Biochemist: The target is an archaeal DUF2240 family protein, with this sequence: MSDELKNILASIFRMGKGSSLSRVEMRNLLVYNLRWFSPEKADRVVESAISSGLVRTEKDGMIVPAFDISSVKLDIDYTPPRDLDLEKMVRPLFERLIDTIMTTGLDRKETVRSINKKVTELNMIFPCAAVFVGIERGADMSAFYPEIENSILFQEGSRVA

The starting minibinder is: MDEEIKKAIEYLLELAKNKEDLKKVVKAVIKIVEIAQEKGQPEEVYKALMKILRSRADDPGGRFLRLVLLQMFN

Predicted starting complex, target first:
Amino acid sequence: MSDELKNILASIFRMGKGSSLSRVEMRNLLVYNLRWFSPEKADRVVESAISSGLVRTEKDGMIVPAFDISSVKLDIDYTPPRDLDLEKMVRPLFERLIDTIMTTGLDRKETVRSINKKVTELNMIFPCAAVFVGIERGADMSAFYPEIENSILFQEGSRVA
Amino acid sequence: MDEEIKKAIEYLLELAKNKEDLKKVVKAVIKIVEIAQEKGQPEEVYKALMKILRSRADDPGGRFLRLVLLQMFN
């Protein structure tokens, strides 16, 4: 799963003229130079790279690898699998929740502390506590509801039968 | 349904009707579920709460409360 994303990122960062790329440059490399993905899928690849922590966004908006690009071994004719499962490449739910709350002005440590406080005080699971913090901060958390509902109903550790 | 539970639900309805602070509404829901579990009426209370919250389906707070209920009963 993450091995394919690392292969994709290594490919585009090796094509770049420097050690960093903008989001637009990453998308254009995937769509126009490599012709691996549609614009919509390329955007999801970039989002997955950020959310998975394989890249970092710097203060100027440029994106840098967070792993050793040179450690990735690629065949000269590497292409991603045709059946690449972009749903598995989506960054973890808890990271997306934290990032959304951070857009309201809290740093990561403050955000996690606020969420954990609600987990403890209200006996909530982390995703629900994060939504609550987001609502109190004025963030729009509504896009997360279907995914959180599904995780509660169908998580492997819950009673299915 | 137990009278204590009925009174708690009526309080919740007033909070939701007046669009009170979401934290108060969440605490009220949690308390109702805790009492229902202690008194052995969790299924009946869950259905009653879901019916009430269905009327608020387009309200961001109402959608969140359904998540809270889903979590507490699963």

Structural biologist: Every structure and binding outcome here comes from computation, not from measurement.

Biochemist: What happens with the binder changes P60->K, F64->Y and L67->F?

Structural biologist: Predicted affinity decreases sharply from the starting design, our reference, and no reliable binding pose emerges. P60, in a loop, had a backbone hydrogen bond to target Y145. On helix 4, F64 lay against target M124, C128, V131, F132 and I135, and L67 against Y145, I148 and E149. An added hydroxyl or ring may fit this largely nonpolar surface poorly, but the changes can't be separated.

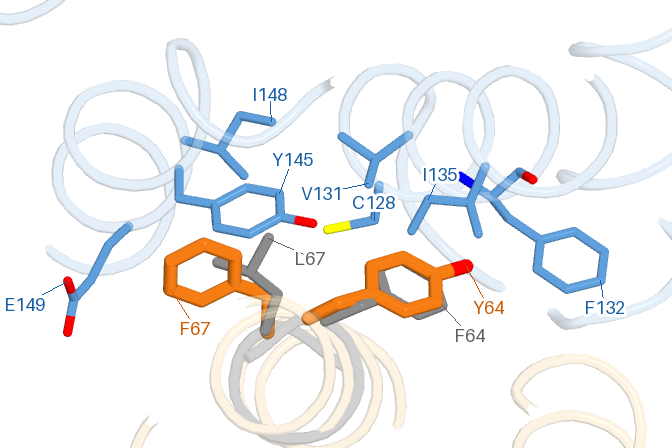
F64->Y and L67->F near target F132, I135 and Y145, with old side chains gray, new ones orange and target residues blue. Here and below, any dashes link polar atoms that lie close in one sampled model; the text follows the consensus of the predictions, so the two can differ.

Biochemist: And L22->D, R63->Y and L70->V?

Structural biologist: A large predicted loss, with the pose left uncertain. L22 on helix 2 touched target F132 and I135, while on helix 4, R63 met Y145 and L70 met E149 and I152. Burying aspartate against nonpolar side chains is usually costly, though any of the three could contribute.

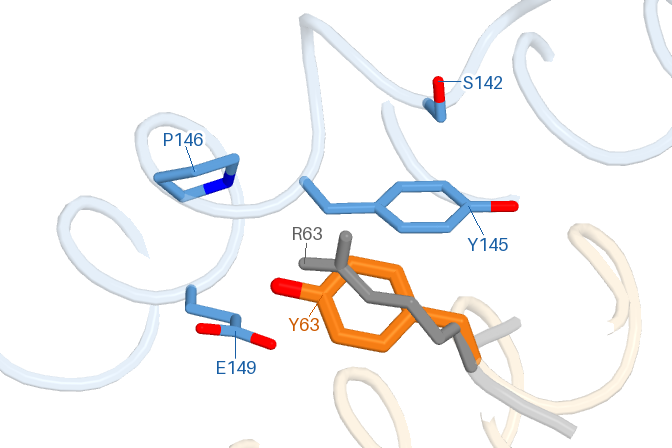
R63->Y near target Y145, P146 and E149, with the variant laid onto the reference pose.

Biochemist: What about Q71->N alone?

Structural biologist: It scores about level with the reference, which stays. Q71 on helix 4 hydrogen-bonded to the target backbone at N123 and I125. The shorter amide keeps the I125 bond, loses the N123 bond and trades contact with M124 for C128, apparently an even exchange.

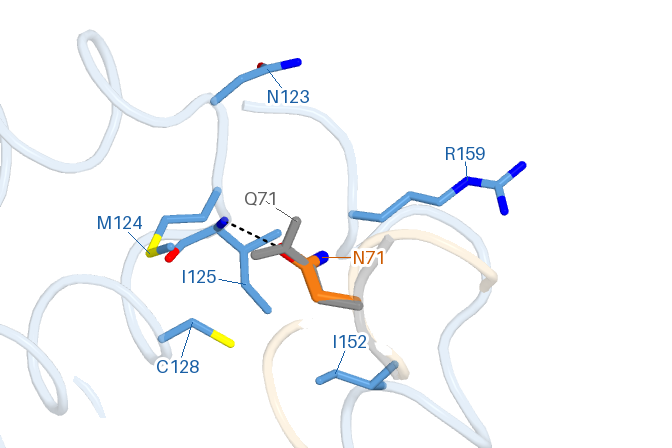
Q71->N beside target N123, M124, I125 and C128.

Biochemist: How does V68->R fare?

Structural biologist: It scores far below the reference and has no convincing pose. V68 on helix 4 only grazed target M124, so lost contact explains little. There may be no room for a long, charged side chain.

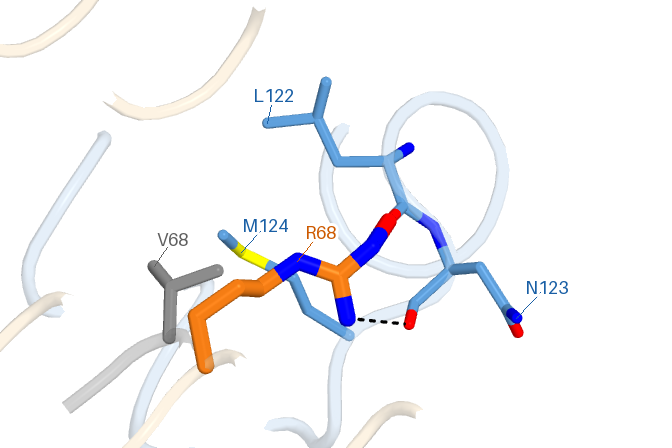
V68->R near target L122, N123 and M124.

Biochemist: And I30->N, on helix 2?

Structural biologist: That brings a large predicted gain and becomes the reference. Isoleucine merely rested against target L122, whereas asparagine hydrogen-bonds to its backbone. Binder K23 and V26 now reach L122 too, V26 also meets M124, and K23 no longer sits near the like charge of target K118, although F64 loses C128 and V131. The amide plausibly satisfies an exposed backbone group and helps seat the helix.

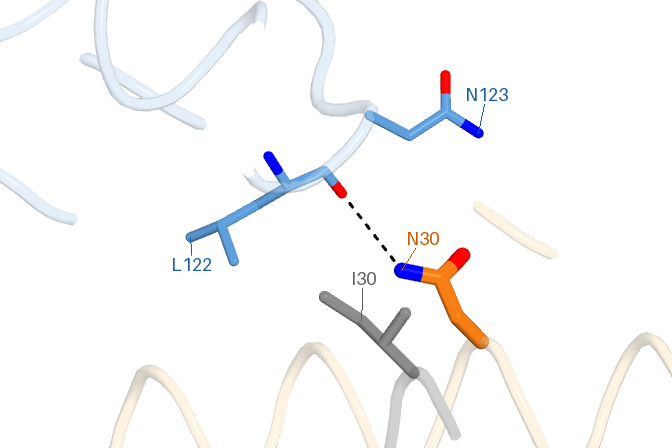
I30->N next to target L122 and N123.

Biochemist: What do K23->E, L67->I and Q71->N do together?

Structural biologist: Predicted affinity increases, so all three enter the new reference. Position 23 on helix 2 gives up a salt bridge to target E121, but keeps L122 and adds F132. I67 retains leucine's contacts with target C128, V131, Y145 and I148, and adds E149. N71 keeps the I125 backbone bond but not the one to N123. Binder M72 picks up target M124 as F64 leaves it. Better packing may outweigh the lost polar bonds, but no single change can take the credit.

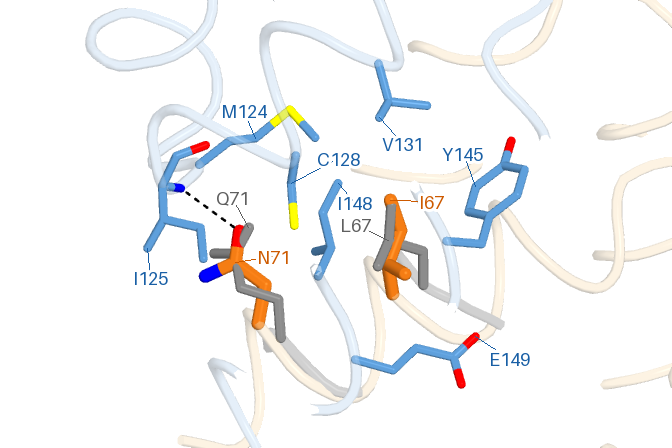
L67->I and Q71->N among target I125, C128, V131, Y145 and I148.

Biochemist: What comes of K27->R, M72->L and F73->L?

Structural biologist: The variant scores far below the reference, without a dependable pose. K27 on helix 2 leaned on target L122, and M72 on helix 4 on M124, while F73 had no stable target contact. Branched leucine may not mimic flexible methionine, but this variant can't establish that.

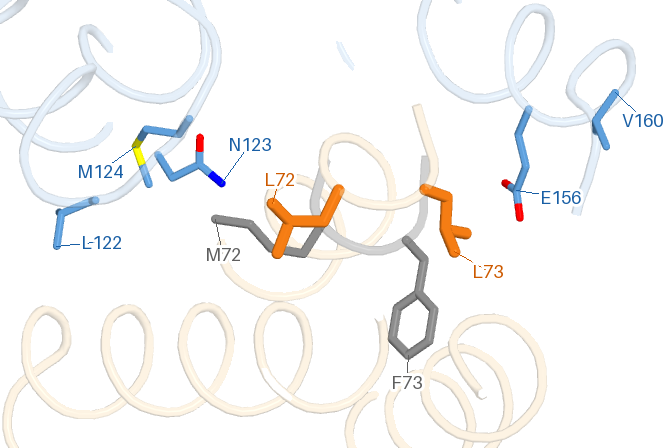
M72->L and F73->L near target M124, E156 and V160.

Biochemist: And A8->E with K27->R and M72->L?

Structural biologist: Again a large predicted loss, and no trustworthy pose. A8 on helix 1 had no lasting contact with the target. The recurrence casts suspicion on the changes facing target L122 and M124, though glutamate could also disturb the binder's own fold.

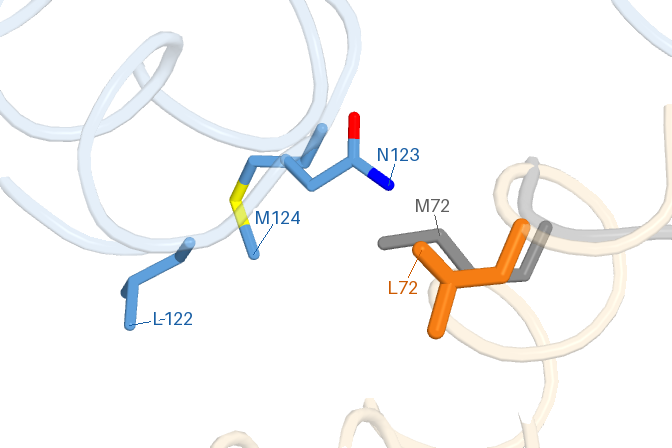
M72->L near target L122, N123 and M124.

Biochemist: What does F73->L do by itself?

Structural biologist: Predicted affinity decreases steeply, and the pose becomes uncertain. F73 makes no persistent target contact, so the interface doesn't explain this. Its ring might support the end of helix 4.

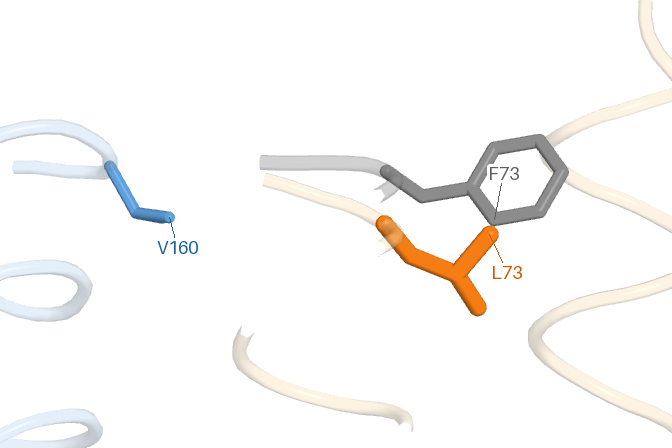
F73->L near target V160.

Biochemist: How about E43->V, M72->L and F73->L?

Structural biologist: That lands far below the reference in score, with no settled pose. E43 on helix 3 had no regular target contact, while M72 touched target M124. Since F73->L alone caused a large predicted loss, this says little about the other two.

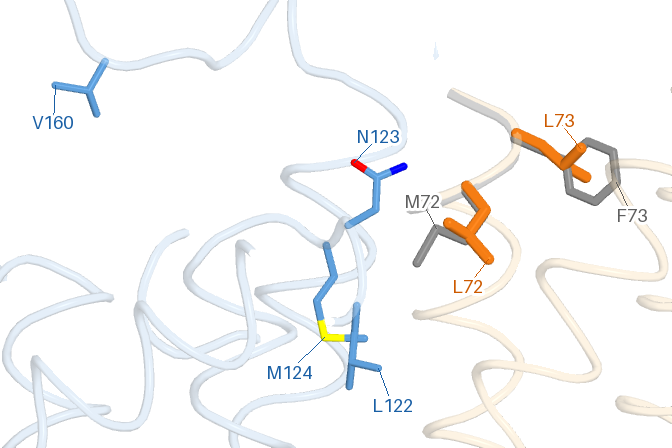
M72->L and F73->L near target M124 and V160.

Biochemist: And E43->V on its own?

Structural biologist: It too gives a large predicted loss and no reliable pose. Contacts offer no explanation. Valine suits helices less well than glutamate and removes a charge, so the effect may lie within the binder.

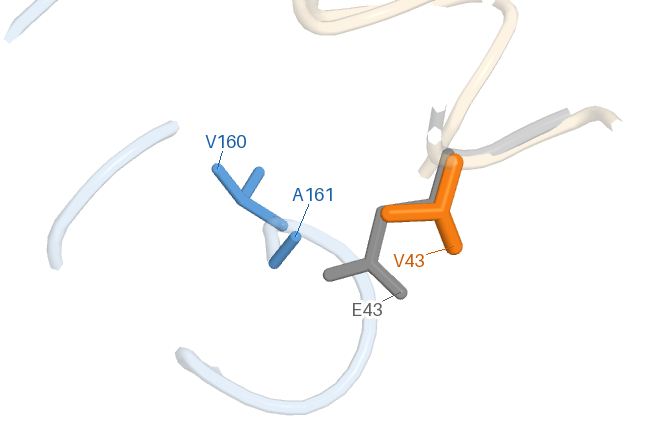
E43->V with target V160 and A161.

Biochemist: What about N18->K, G61->I and F73->L?

Structural biologist: Predicted affinity decreases greatly, although a pose remains. Neither the loop positions 18 and 61 nor position 73 holds a target contact, before or after. Elsewhere, binder V26 loses target M124, I67 loses C128 and V131, and E23 approaches the like charge of E121. Binder P60 gains a backbone bond to Y145 and F64 regains C128, apparently without compensating.

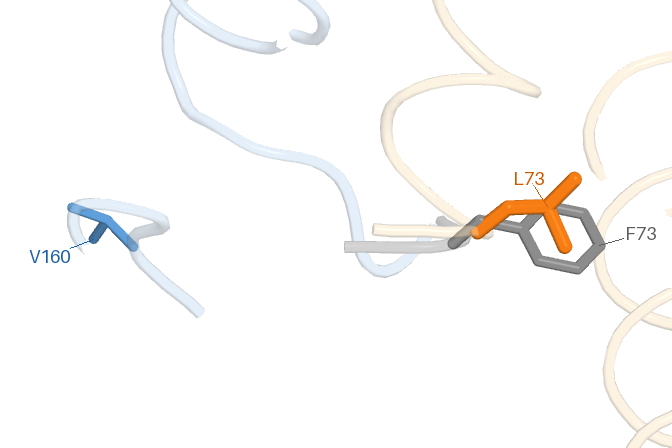
F73->L with target V160.

Biochemist: And just G61->I?

Structural biologist: It scores far below the reference. Isoleucine adds contact with target I135, but much of the same rearrangement follows: binder I67 leaves C128 and V131, and E23 nears E121. Binder R66 also loses its salt bridge to target E149. The loop before helix 4 may need glycine's small size or backbone freedom.

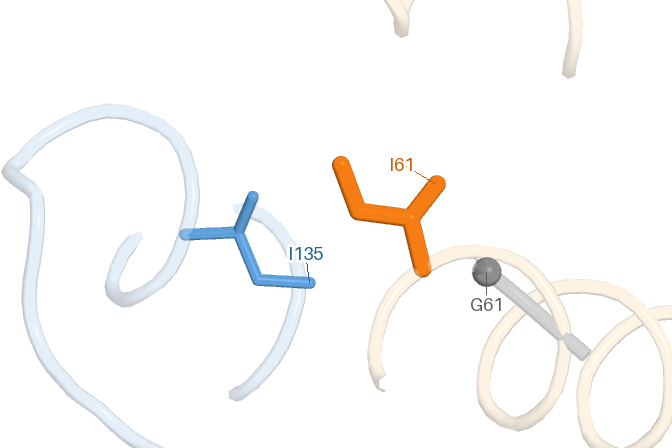
G61->I beside target I135.

Biochemist: What happens with L70->Q, N71->R and N74->D?

Structural biologist: There is a large predicted loss, and no credible pose. L70 covered target E149, I152 and L153, N71 bonded to the I125 backbone, and the terminal N74 just brushed I152 and R159. Losing a nonpolar contact while replacing a compact amide with arginine could account for it, though their shares are unknown.

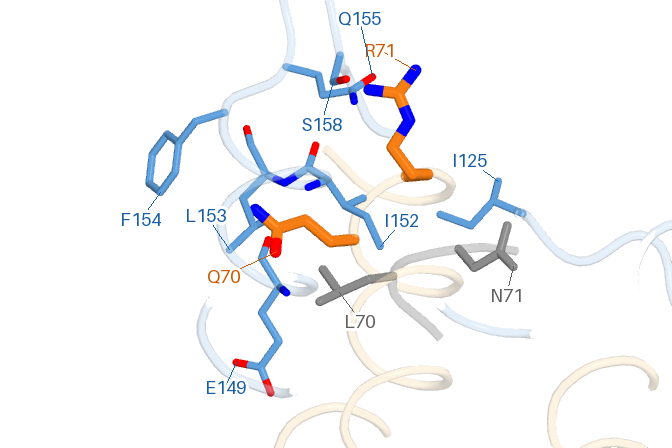
N71->R and L70->Q near target I125, I152 and L153, with the variant laid onto the reference pose.

Biochemist: How does R63->Y do alone?

Structural biologist: Predicted affinity decreases. Tyrosine still lies against target Y145, but can't form arginine's salt bridge with E149. That suggests the positive charge matters beyond the packing.

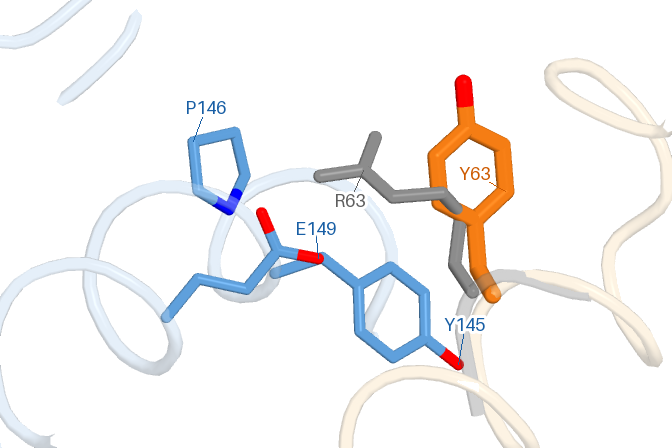
R63->Y beside target Y145, P146 and E149.

Biochemist: And N30->I, E43->I and F64->M?

Structural biologist: This variant scores far below the reference, and its pose is unresolved. It removes the amide that bonded to the target's L122 backbone, puts another branched residue at binder position 43, and takes the ring away from target F132, I135 and Y145. Earlier single changes make the first two suspect, while methionine's effect remains unknown.

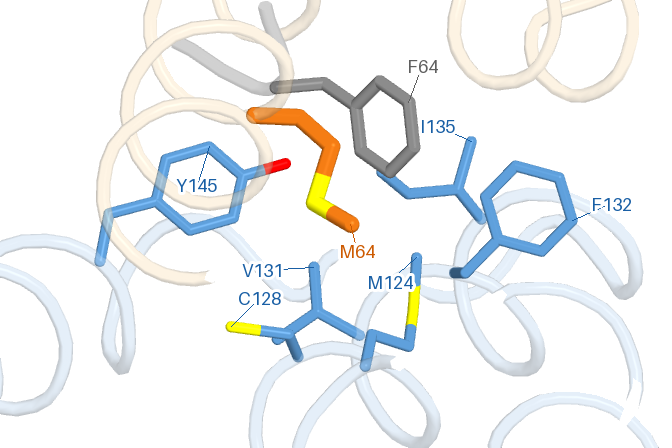
F64->M near target F132, I135 and Y145.

Biochemist: What about V26->I, E43->K and L70->Y?

Structural biologist: The result is a large predicted loss, with no firm pose. V26 on helix 2 nestled among target L122, M124 and F132, and L70 against E149, I152 and L153. Bigger side chains might crowd either spot, but the charge reversal at binder position 43 confounds that reading.

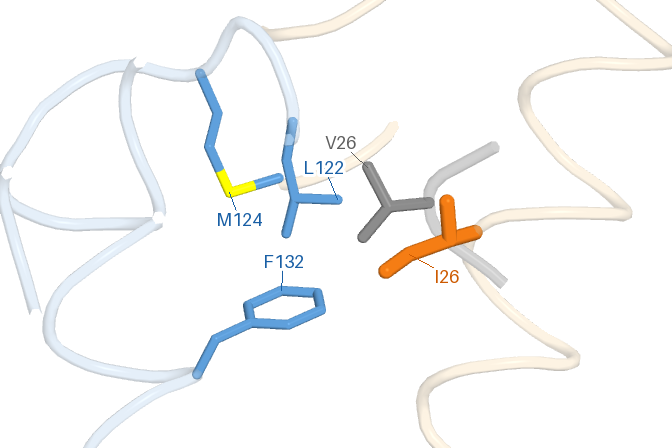
V26->I among target L122, M124 and F132.

Biochemist: And R63->N, L70->K and N74->D?

Structural biologist: They score below the reference. N63 keeps contact with target Y145 but loses the E149 salt bridge, as tyrosine did. K70 still touches E149 and I152 and hydrogen-bonds to the E149 backbone, but loses L153, while D74 settles against I152. The missing salt bridge is a plausible contributor, though it isn't isolated here.

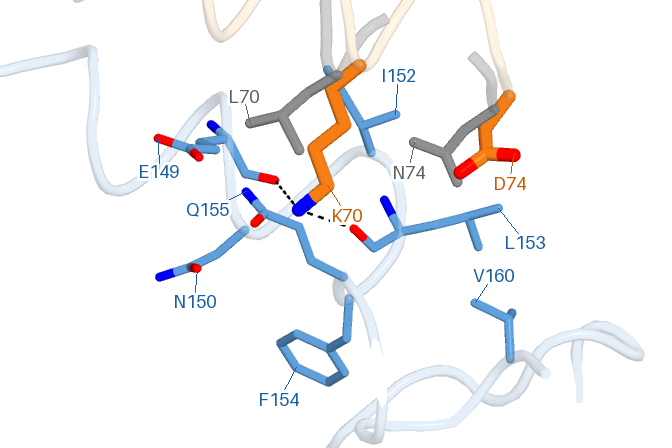
L70->K and N74->D near target E149, I152 and L153.

Biochemist: Which design comes out best overall?

Structural biologist: The reference carrying K23->E, I30->N, L67->I and Q71->N. It scores far above the start and has a confidently predicted interface. Its sequence is: MDEEIKKAIEYLLELAKNKEDLEKVVKAVNKIVEIAQEKGQPEEVYKALMKILRSRADDPGGRFLRIVLLNMFN

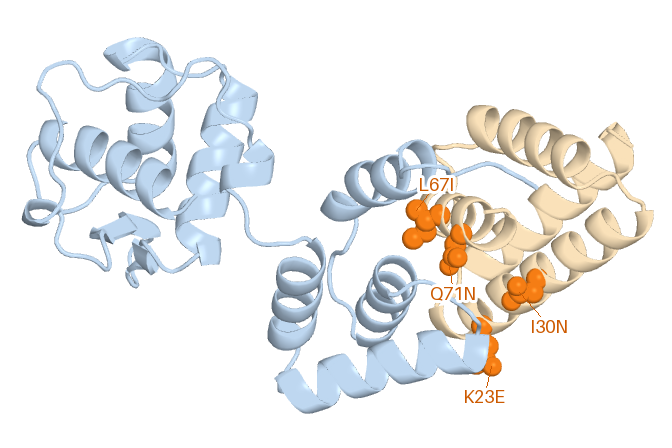
The final complex, with the target pale blue, the binder pale orange and side chains that differ from the start as orange spheres.

Biochemist: So what does this target want from a binder?

Structural biologist: The predictions favor a nonpolar center with well-placed polar groups around it, carried by binder helices 2 and 4. L22, V26 and aromatic F64 gather around target F132 and its neighbors. I67 covers target C128, V131, Y145 and I148, L70 covers I152 and L153, and M72 meets M124. Those binder positions were changed only in combinations, so their exact preferences are less certain.

The clearest predicted gain is asparagine at binder position 30, bonding to the target's L122 backbone. Position 71 reaches the I125 backbone with either asparagine or glutamine. Position 63 favors arginine, which pairs with target E149, as does binder R66. Binder E23 and K27 lie against target L122.

The predictions argue against arginine at binder position 68, tyrosine at 63 and isoleucine in place of G61. They also favor keeping binder E43 and F73, even though neither holds a stable contact with the target.